Researcher: The target is a VRR-NUC domain-containing protein from Candidatus Marsarchaeota: MSNYTKGRAREYRVKKKLEEEGALWVVRSYGSHGLFDLTAVFPDGTRLIQVKKDYMSPKERRKLEAFARRLRAKNISVEVWFTSPRLRVERFRGSP

The starting design is a 63-residue minibinder: DRLEELFIALTFLINAVTVNGLPEKTAEDALAYFRKRSETPEEKEMVKDAEELIEKIYKKKNQ

The two are predicted to dock like this:
């Protein structure tokens, strides 16, 4: 399985979980150029999602934390979803 | 970063449409503003993607 196909499978898995959690729409964040992989629209808010296999560097983590602080919005969250060894989520400051 | 600022602004707009009931005309005016100010292909595409999502949201509300 190619790296591209593996990456798409991880995004699809996360998309399905978000839909199960009540997302109205889950779209690829096209045009963000690596800022986020998915944008999920819920009745009560928006989640900006980066999908990772199992690791995020300290530098990349600090970038997302800084971005989340700039948002400072009650109902917009910045999240990293790790798919391995199992699905888990980290939410960054800037979310309630 | 200019692209990051646009993404933030469009995200706030999407959220206002979804959560706060922003009138469709107001959203259209905001999108026109962002479209006019977009300069790079990346910015133009981001605005287009946001427009498509907002259209879907309003279609569902109008049902």
């Amino acid at each position: 399985m190619s790296n591209y196909t593996k990456g798409r499978a991880r995004e699809y898995r996360v998309k399905k979980k978000l839909e199960e959690e009540g997302a109205l729409w889950v779209v690829r964040s096209y045009g963000s150029h690596g800022l986020f992989d998915l944008t999920a629209v819920f009745p009560d808010g928006t989640r900006l999602i980066q999908v990772k296999k199992d690791y995020m560097s300290p530098k990349e983590r600090r970038k997302l934390e800084a971005f989340a602080r700039r948002l400072r919005a009650k109902n917009i969250s910045v999240e990293v979803w790790f798919t391995s060894p199992r699905l888990r989520v980290e939410r960054f400051r800037g979310s309630p | 970063d200019r692209l990051e600022e646009l993404f933030i602004a469009l995200t706030f707009l999407i959220n206002a449409v979804t959560v706060n009931g922003l009138p469709e005309k107001t959203a259209e005016d905001a999108l026109a503003y962002f479209r006019k100010r977009s300069e790079t292909p990346e910015e133009k595409e981001m605005v287009k993607d946001a427009e498509e999502l907002i259209e879907k949201i309003y279609k569902k509300k109008n049902q």

Where do they meet?

Modeller: Binder helix 1 lays F7, I8, T11 and F12 across a hydrophobic patch formed by target F36, L48, F67, L71 and I76, while binder E4 and E5 pair with target R70. Binder helix 3 covers target W25, V27, Y30, H33 and V41. All structures and outcomes here are computed predictions, with no laboratory measurement behind them. Each variant is built on and compared with the incumbent, the best design so far.

Researcher: What does L3V/V19E do to the binder?

Modeller: The modelled interaction gets weaker. These helix 1 residues originally touch target H33 and D44, respectively, and the variant has no reliable placement. Glutamate may be repelled by target D44, though the substitutions are not separated.

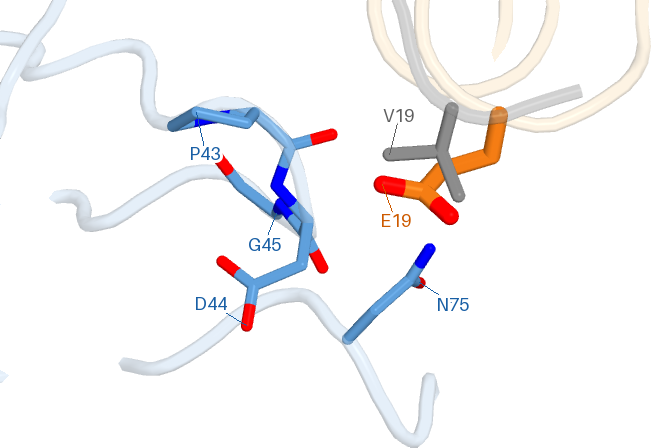
Binder V19E near target P43, D44 and N75, with the old side chain gray, the new one orange and target residues blue. These views use one predicted model apiece and draw its polar contacts as dashes; the text counts only contacts that most of the models share.

Researcher: And F7Y/E45A/M46E/L53R?

Modeller: Much weaker in the model, with no clear binding mode. In the incumbent, binder F7 rests on target F36, L48 and F67, and binder L53 on target W25, V27 and V41. A hydroxyl and a charge probably suit these greasy surfaces poorly. On binder helix 3, M46 only grazes the target and E45 makes no lasting contact.

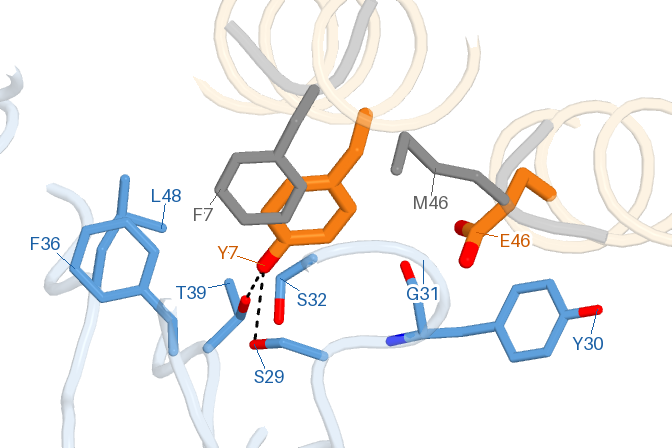
Binder F7Y/M46E with target Y30, G31, F36 and L48.

Researcher: How does E5Y/I57E fare?

Modeller: It weakens the predicted interaction and leaves the docking uncertain. Tyrosine cannot keep binder E5's salt bridge to target R70, and glutamate puts a charge where binder I57 meets target W25. Either could be responsible.

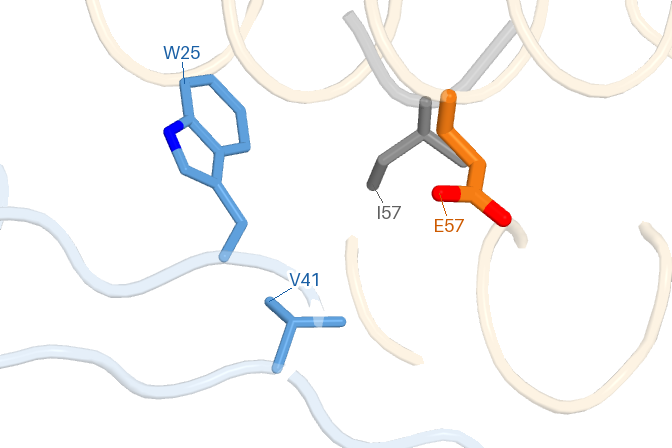
Binder I57E with target W25 and V41.

Researcher: What about F12I/V19A?

Modeller: The modelled interaction is about unchanged, so the incumbent stays. Binder I12 keeps phenylalanine's contact with target L71 but loses target I76, while binder A19 still touches target D44. Neither original side chain seems essential.

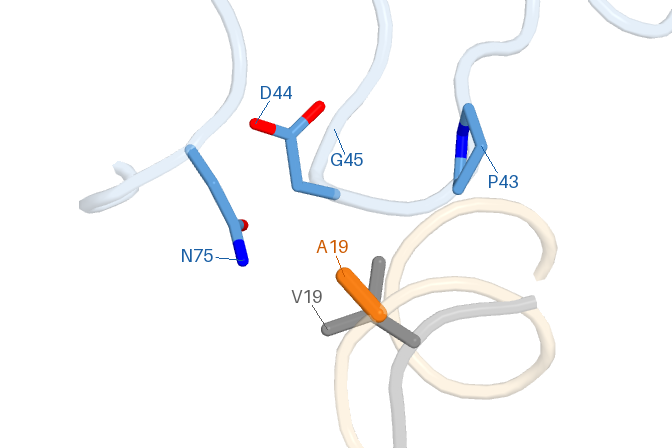
Binder V19A with target P43, D44 and N75.

Researcher: What comes of E5W/T18Y/V19N/E42L?

Modeller: A far weaker modelled interaction, without a dependable pose. The salt bridge from binder E5 to target R70 is no longer possible, and tyrosine may crowd the spot where binder T18 meets target V41. The side chains facing target D44 and H33 change too, so the cause is unresolved.

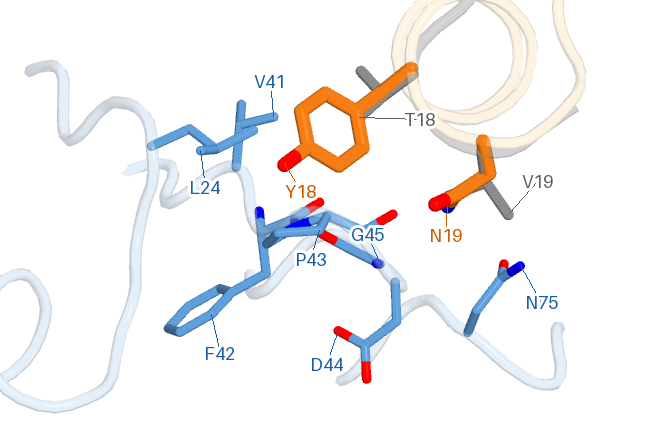
Binder T18Y/V19N, overlaid on the incumbent's pose, with target V41, P43 and D44.

Researcher: And N15Y/E45F?

Modeller: The predicted strength holds about level, and neither substitution is kept. Binder N15 hydrogen-bonds to target T46 and touches target I76; tyrosine instead lies against target V41 and G45 and bonds to the target P43 backbone. Nearby, binder T11 trades target L48 and I76 for T46, so gains and losses may cancel. Binder position 45 stays unengaged.

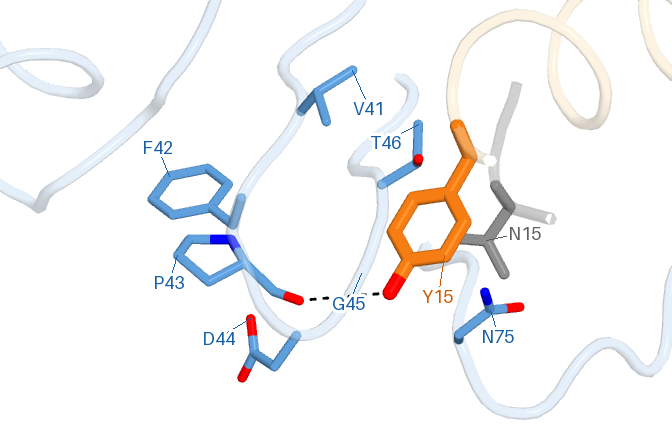
Binder N15Y with target V41, P43, G45 and T46.

Researcher: What happens with T11G/E42D/E45A/L53F?

Modeller: The modelled interaction weakens sharply, and no pose is convincing. Glycine removes the side chain that binder T11 sets against target L48 and I76, and may loosen helix 1. Phenylalanine might also fit poorly where binder L53 meets target W25, V27 and V41.

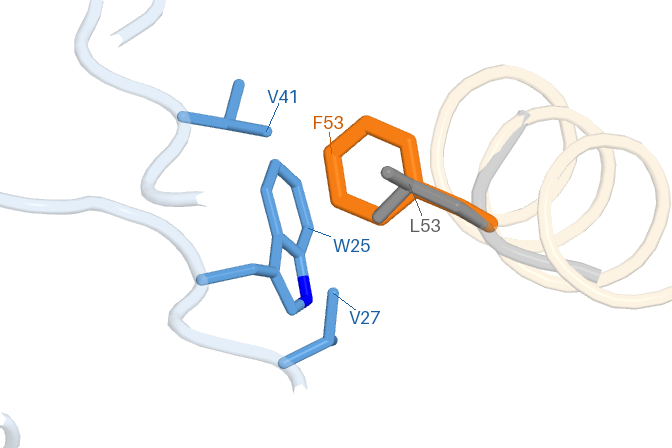
Binder L53F, overlaid on the incumbent's pose, with target W25, V27 and V41.

Researcher: How about T11Y/K60L?

Modeller: That makes the computed interaction much weaker, with the binder's placement unclear. Tyrosine is plausibly too large for threonine's space beside target L48 and I76. Binder K60, which leans on target W25, changes at the same time.

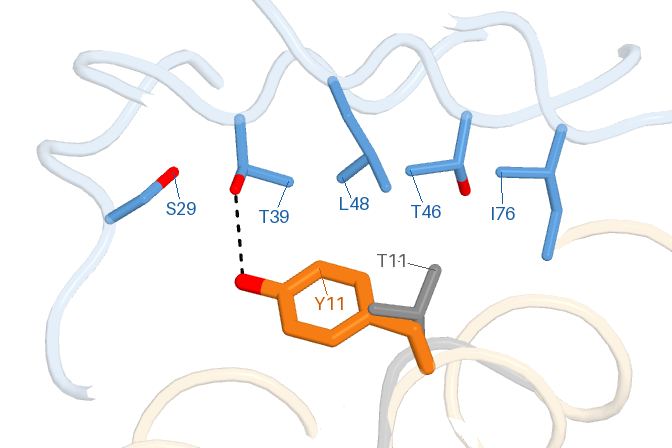
Binder T11Y with target T46, L48 and I76.

Researcher: What does I8F/I14S/V19I/E42L give?

Modeller: A weaker predicted interaction and no settled geometry. Binder I8 sits among target F67, R70 and L71, where a ring may not fit. Binder I14 only brushes target V41, so serine could instead affect the binder's own packing. The substitutions beside target D44 and H33 may also contribute.

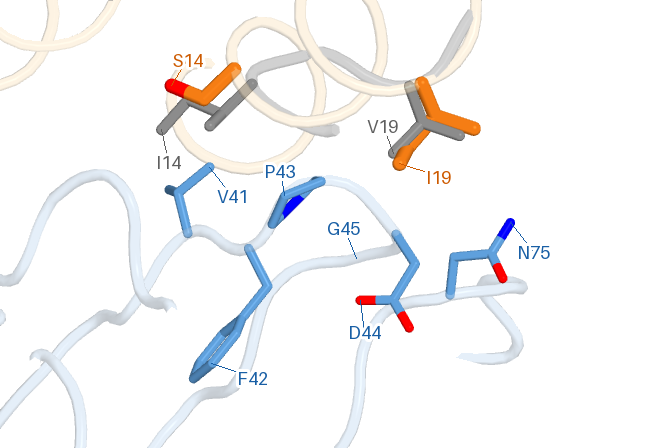
Binder I14S/V19I with target V41, P43 and D44.

Researcher: And E4D/F12Y/D49L/L53Q?

Modeller: The interaction comes out weaker in the model. Binder D4 keeps the salt bridge to target R70, and binder L49 still touches target Y30. Binder Y12 gives up target L71 for a hydrogen bond to the target R72 backbone. Binder Q53 loses target V41, and binder K60 leaves target W25, so looser packing along helix 3 is one plausible cause.

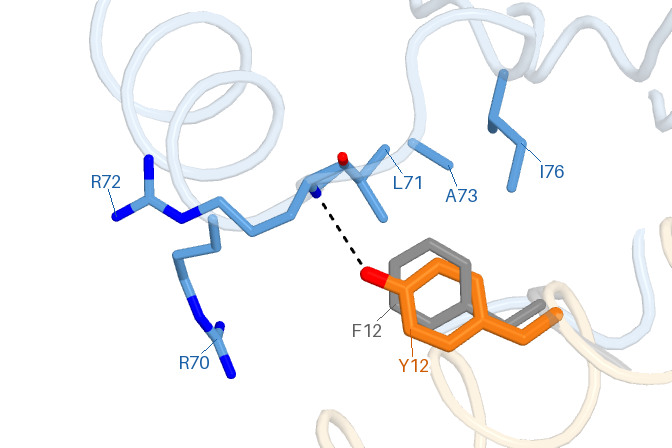
Binder F12Y with target L71, R72 and I76.

Researcher: Where does T11N/F12M/N15I/E45F land?

Modeller: Its modelled interaction is far weaker, with no trustworthy arrangement. Asparagine brings an amide to where binder T11 meets hydrophobic target L48 and I76, while isoleucine cannot make binder N15's hydrogen bond to target T46. Polarity may be misplaced at both sites, and binder position 12 loses its ring as well.

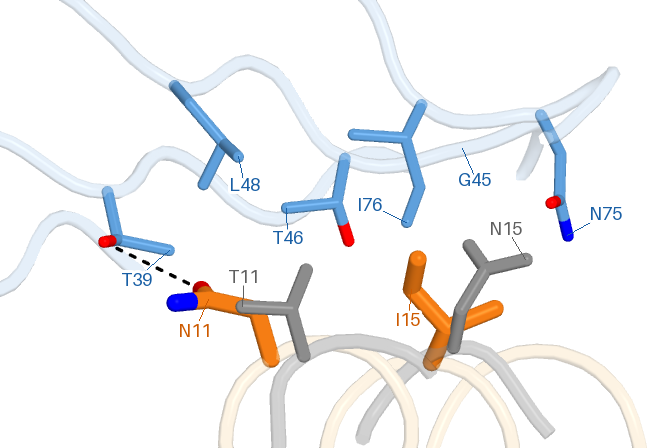
Binder T11N/N15I with target T46, L48 and I76.

Researcher: What about E4R/L53M/I57N/K60H?

Modeller: The predicted interaction gets much weaker, and the pose is unresolved. Arginine reverses the charge paired with target R70, probably turning attraction into repulsion. The other substitutions all alter helix 3 side chains that cover target W25.

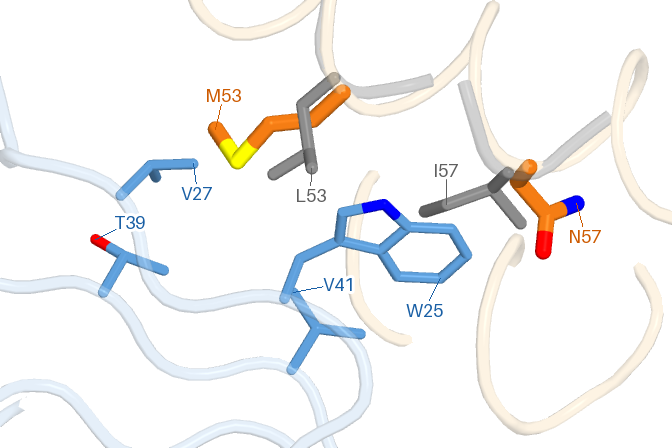
Binder L53M/I57N, overlaid on the incumbent's pose, with target W25, V27 and V41.

Researcher: And F12E/A16S?

Modeller: The modelled interaction gets much stronger, and this variant becomes the incumbent. Where binder F12 lies on target L71 and I76, E12 hydrogen-bonds to the backbone of target loop residues R72 and A73 and rests against target R72 and I76. A carboxylate suits exposed backbone NH groups, which probably explains the gain. Binder N15 also adds packing against target T46. Binder S16 has no persistent target contact, but its contribution cannot be excluded.

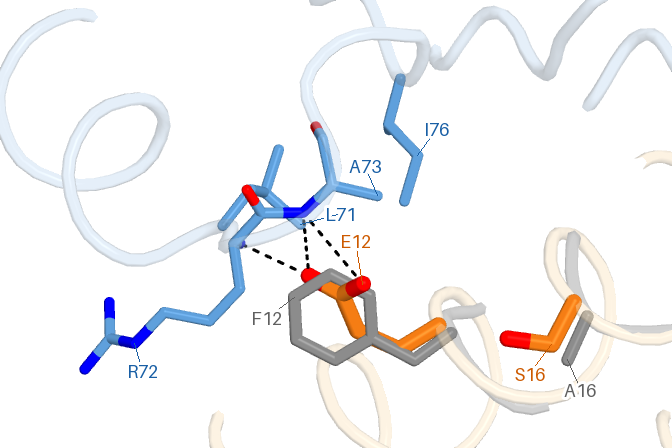
Binder F12E/A16S with target L71, R72, A73 and I76.

Researcher: How does N15I/L53R compare?

Modeller: Far weaker, by prediction, and without a credible pose. In the new incumbent, binder N15 hydrogen-bonds to target T46 and N75, which an isoleucine side chain cannot do. Arginine puts a charge where binder L53 touches target V27 and V41. Both look like chemical mismatches.

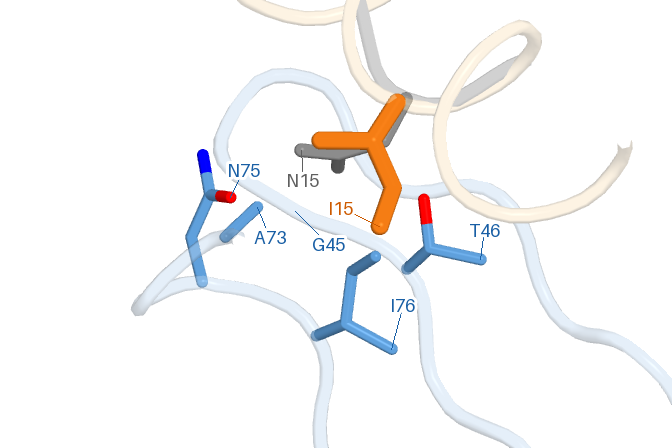
Binder N15I, overlaid on the incumbent's pose, with target T46, N75 and I76.

Researcher: What does E5Q/E12D do?

Modeller: It weakens the modelled interaction. Binder D12 loses glutamate's backbone hydrogen bonds and scarcely reaches target A73 and I76, suggesting that it is a methylene too short. Binder Q5 also loses the salt bridge to target R70. A new hydrogen bond from binder D49 to the target G31 backbone apparently does not compensate.

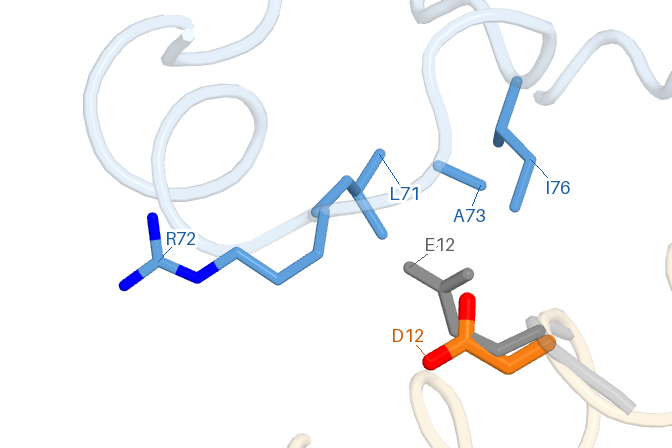
Binder E12D with target R72, A73 and I76.

Researcher: What comes of E5D/A9D/T11I/K61L?

Modeller: A stronger modelled interaction, so all four substitutions carry forward. Binder D9 forms a salt bridge with target R72, where alanine had no steady contact, and binder D5 preserves the bridge to target R70. Binder I11 loses the hydrogen bonds that threonine makes to target Y30 in the previous incumbent, but stays on target L48 and I76, which should suit isoleucine. Binder L61 remains off the interface.

Elsewhere, binder T18 leaves target V41 and bonds to the target F42 backbone, binder I57 shifts from target W25 to V41, and the binder K56 backbone bonds to target W25. The new charge pair and greasier packing are plausible causes, though neither is isolated.

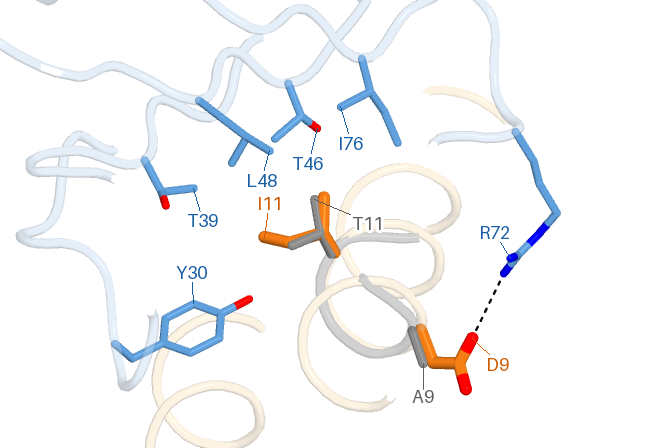
Binder A9D/T11I with target Y30, L48, R72 and I76.

Researcher: And L3F/D5A/F7R/N15E?

Modeller: The computed interaction becomes much weaker, with no reliable docking. Arginine puts a charge into binder F7's hydrophobic seat on target F36, L48 and F67, and alanine cannot pair with target R70. Glutamate is longer than binder N15 and lacks its side-chain donor, which may disrupt the bonds to target T46 and N75.

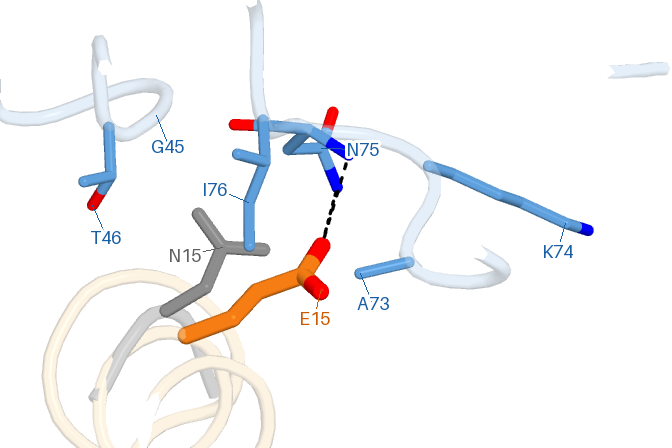
Binder N15E with target T46, N75 and I76.

Researcher: How does L3V/N15D/A50G/K56R fare?

Modeller: The modelled interaction gets weaker, so the incumbent stands. Binder V3 still touches target H33. Binder D15 keeps hydrogen bonds to target T46 and N75 but loses the one to the T46 backbone, perhaps for lack of an amide donor. On helix 3, binder R56 stays against target W25 without the backbone hydrogen bond, and binder L53 and I57 both lose target V41. Binder G50, which only skims target Y30, may loosen that helix.

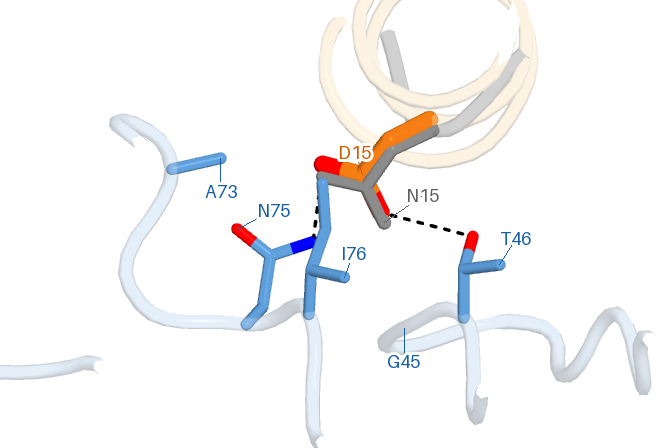
Binder N15D with target T46, N75 and I76.

Researcher: Which design is best overall?

Modeller: The one carrying E5D/A9D/T11I/F12E/A16S/K61L. Its modelled interaction is far stronger than the starting design's, and its interface is predicted with confidence. Its sequence is: DRLEDLFIDLIELINSVTVNGLPEKTAEDALAYFRKRSETPEEKEMVKDAEELIEKIYKKLNQ

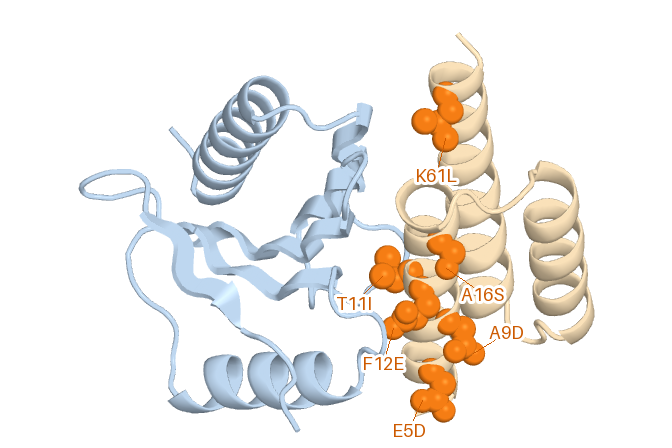
The whole final complex, with the target pale blue, the binder pale orange and side chains that differ from the start as orange spheres.

Researcher: What does this target want from a binder?

Modeller: The predictions favor a hydrophobic strip on helix 1 with polar partners around it. Binder F7, I8 and I11 cover target F36, L48, F67 and I76. Acids at binder positions 4 and 5 pair with target R70, and one at position 9 with target R72. Glutamate at binder position 12 reaches the backbone of target R72 and A73, while binder N15 bonds to target T46 and N75. On helix 3, binder L53 and I57 supply aliphatic packing across target W25, V27 and V41, with binder K56 and K60 also against that tryptophan.

The predictions disfavor variants with polar or charged replacements at binder positions 7, 53 and 57, loss of the acids at 4 and 5, or glycine, asparagine or tyrosine at 11. The same goes for shortening glutamate 12 to aspartate, and for isoleucine or an acid at 15, although tyrosine there is tolerated in the starting design. Because every variant combines substitutions, these preferences for individual positions remain inferences.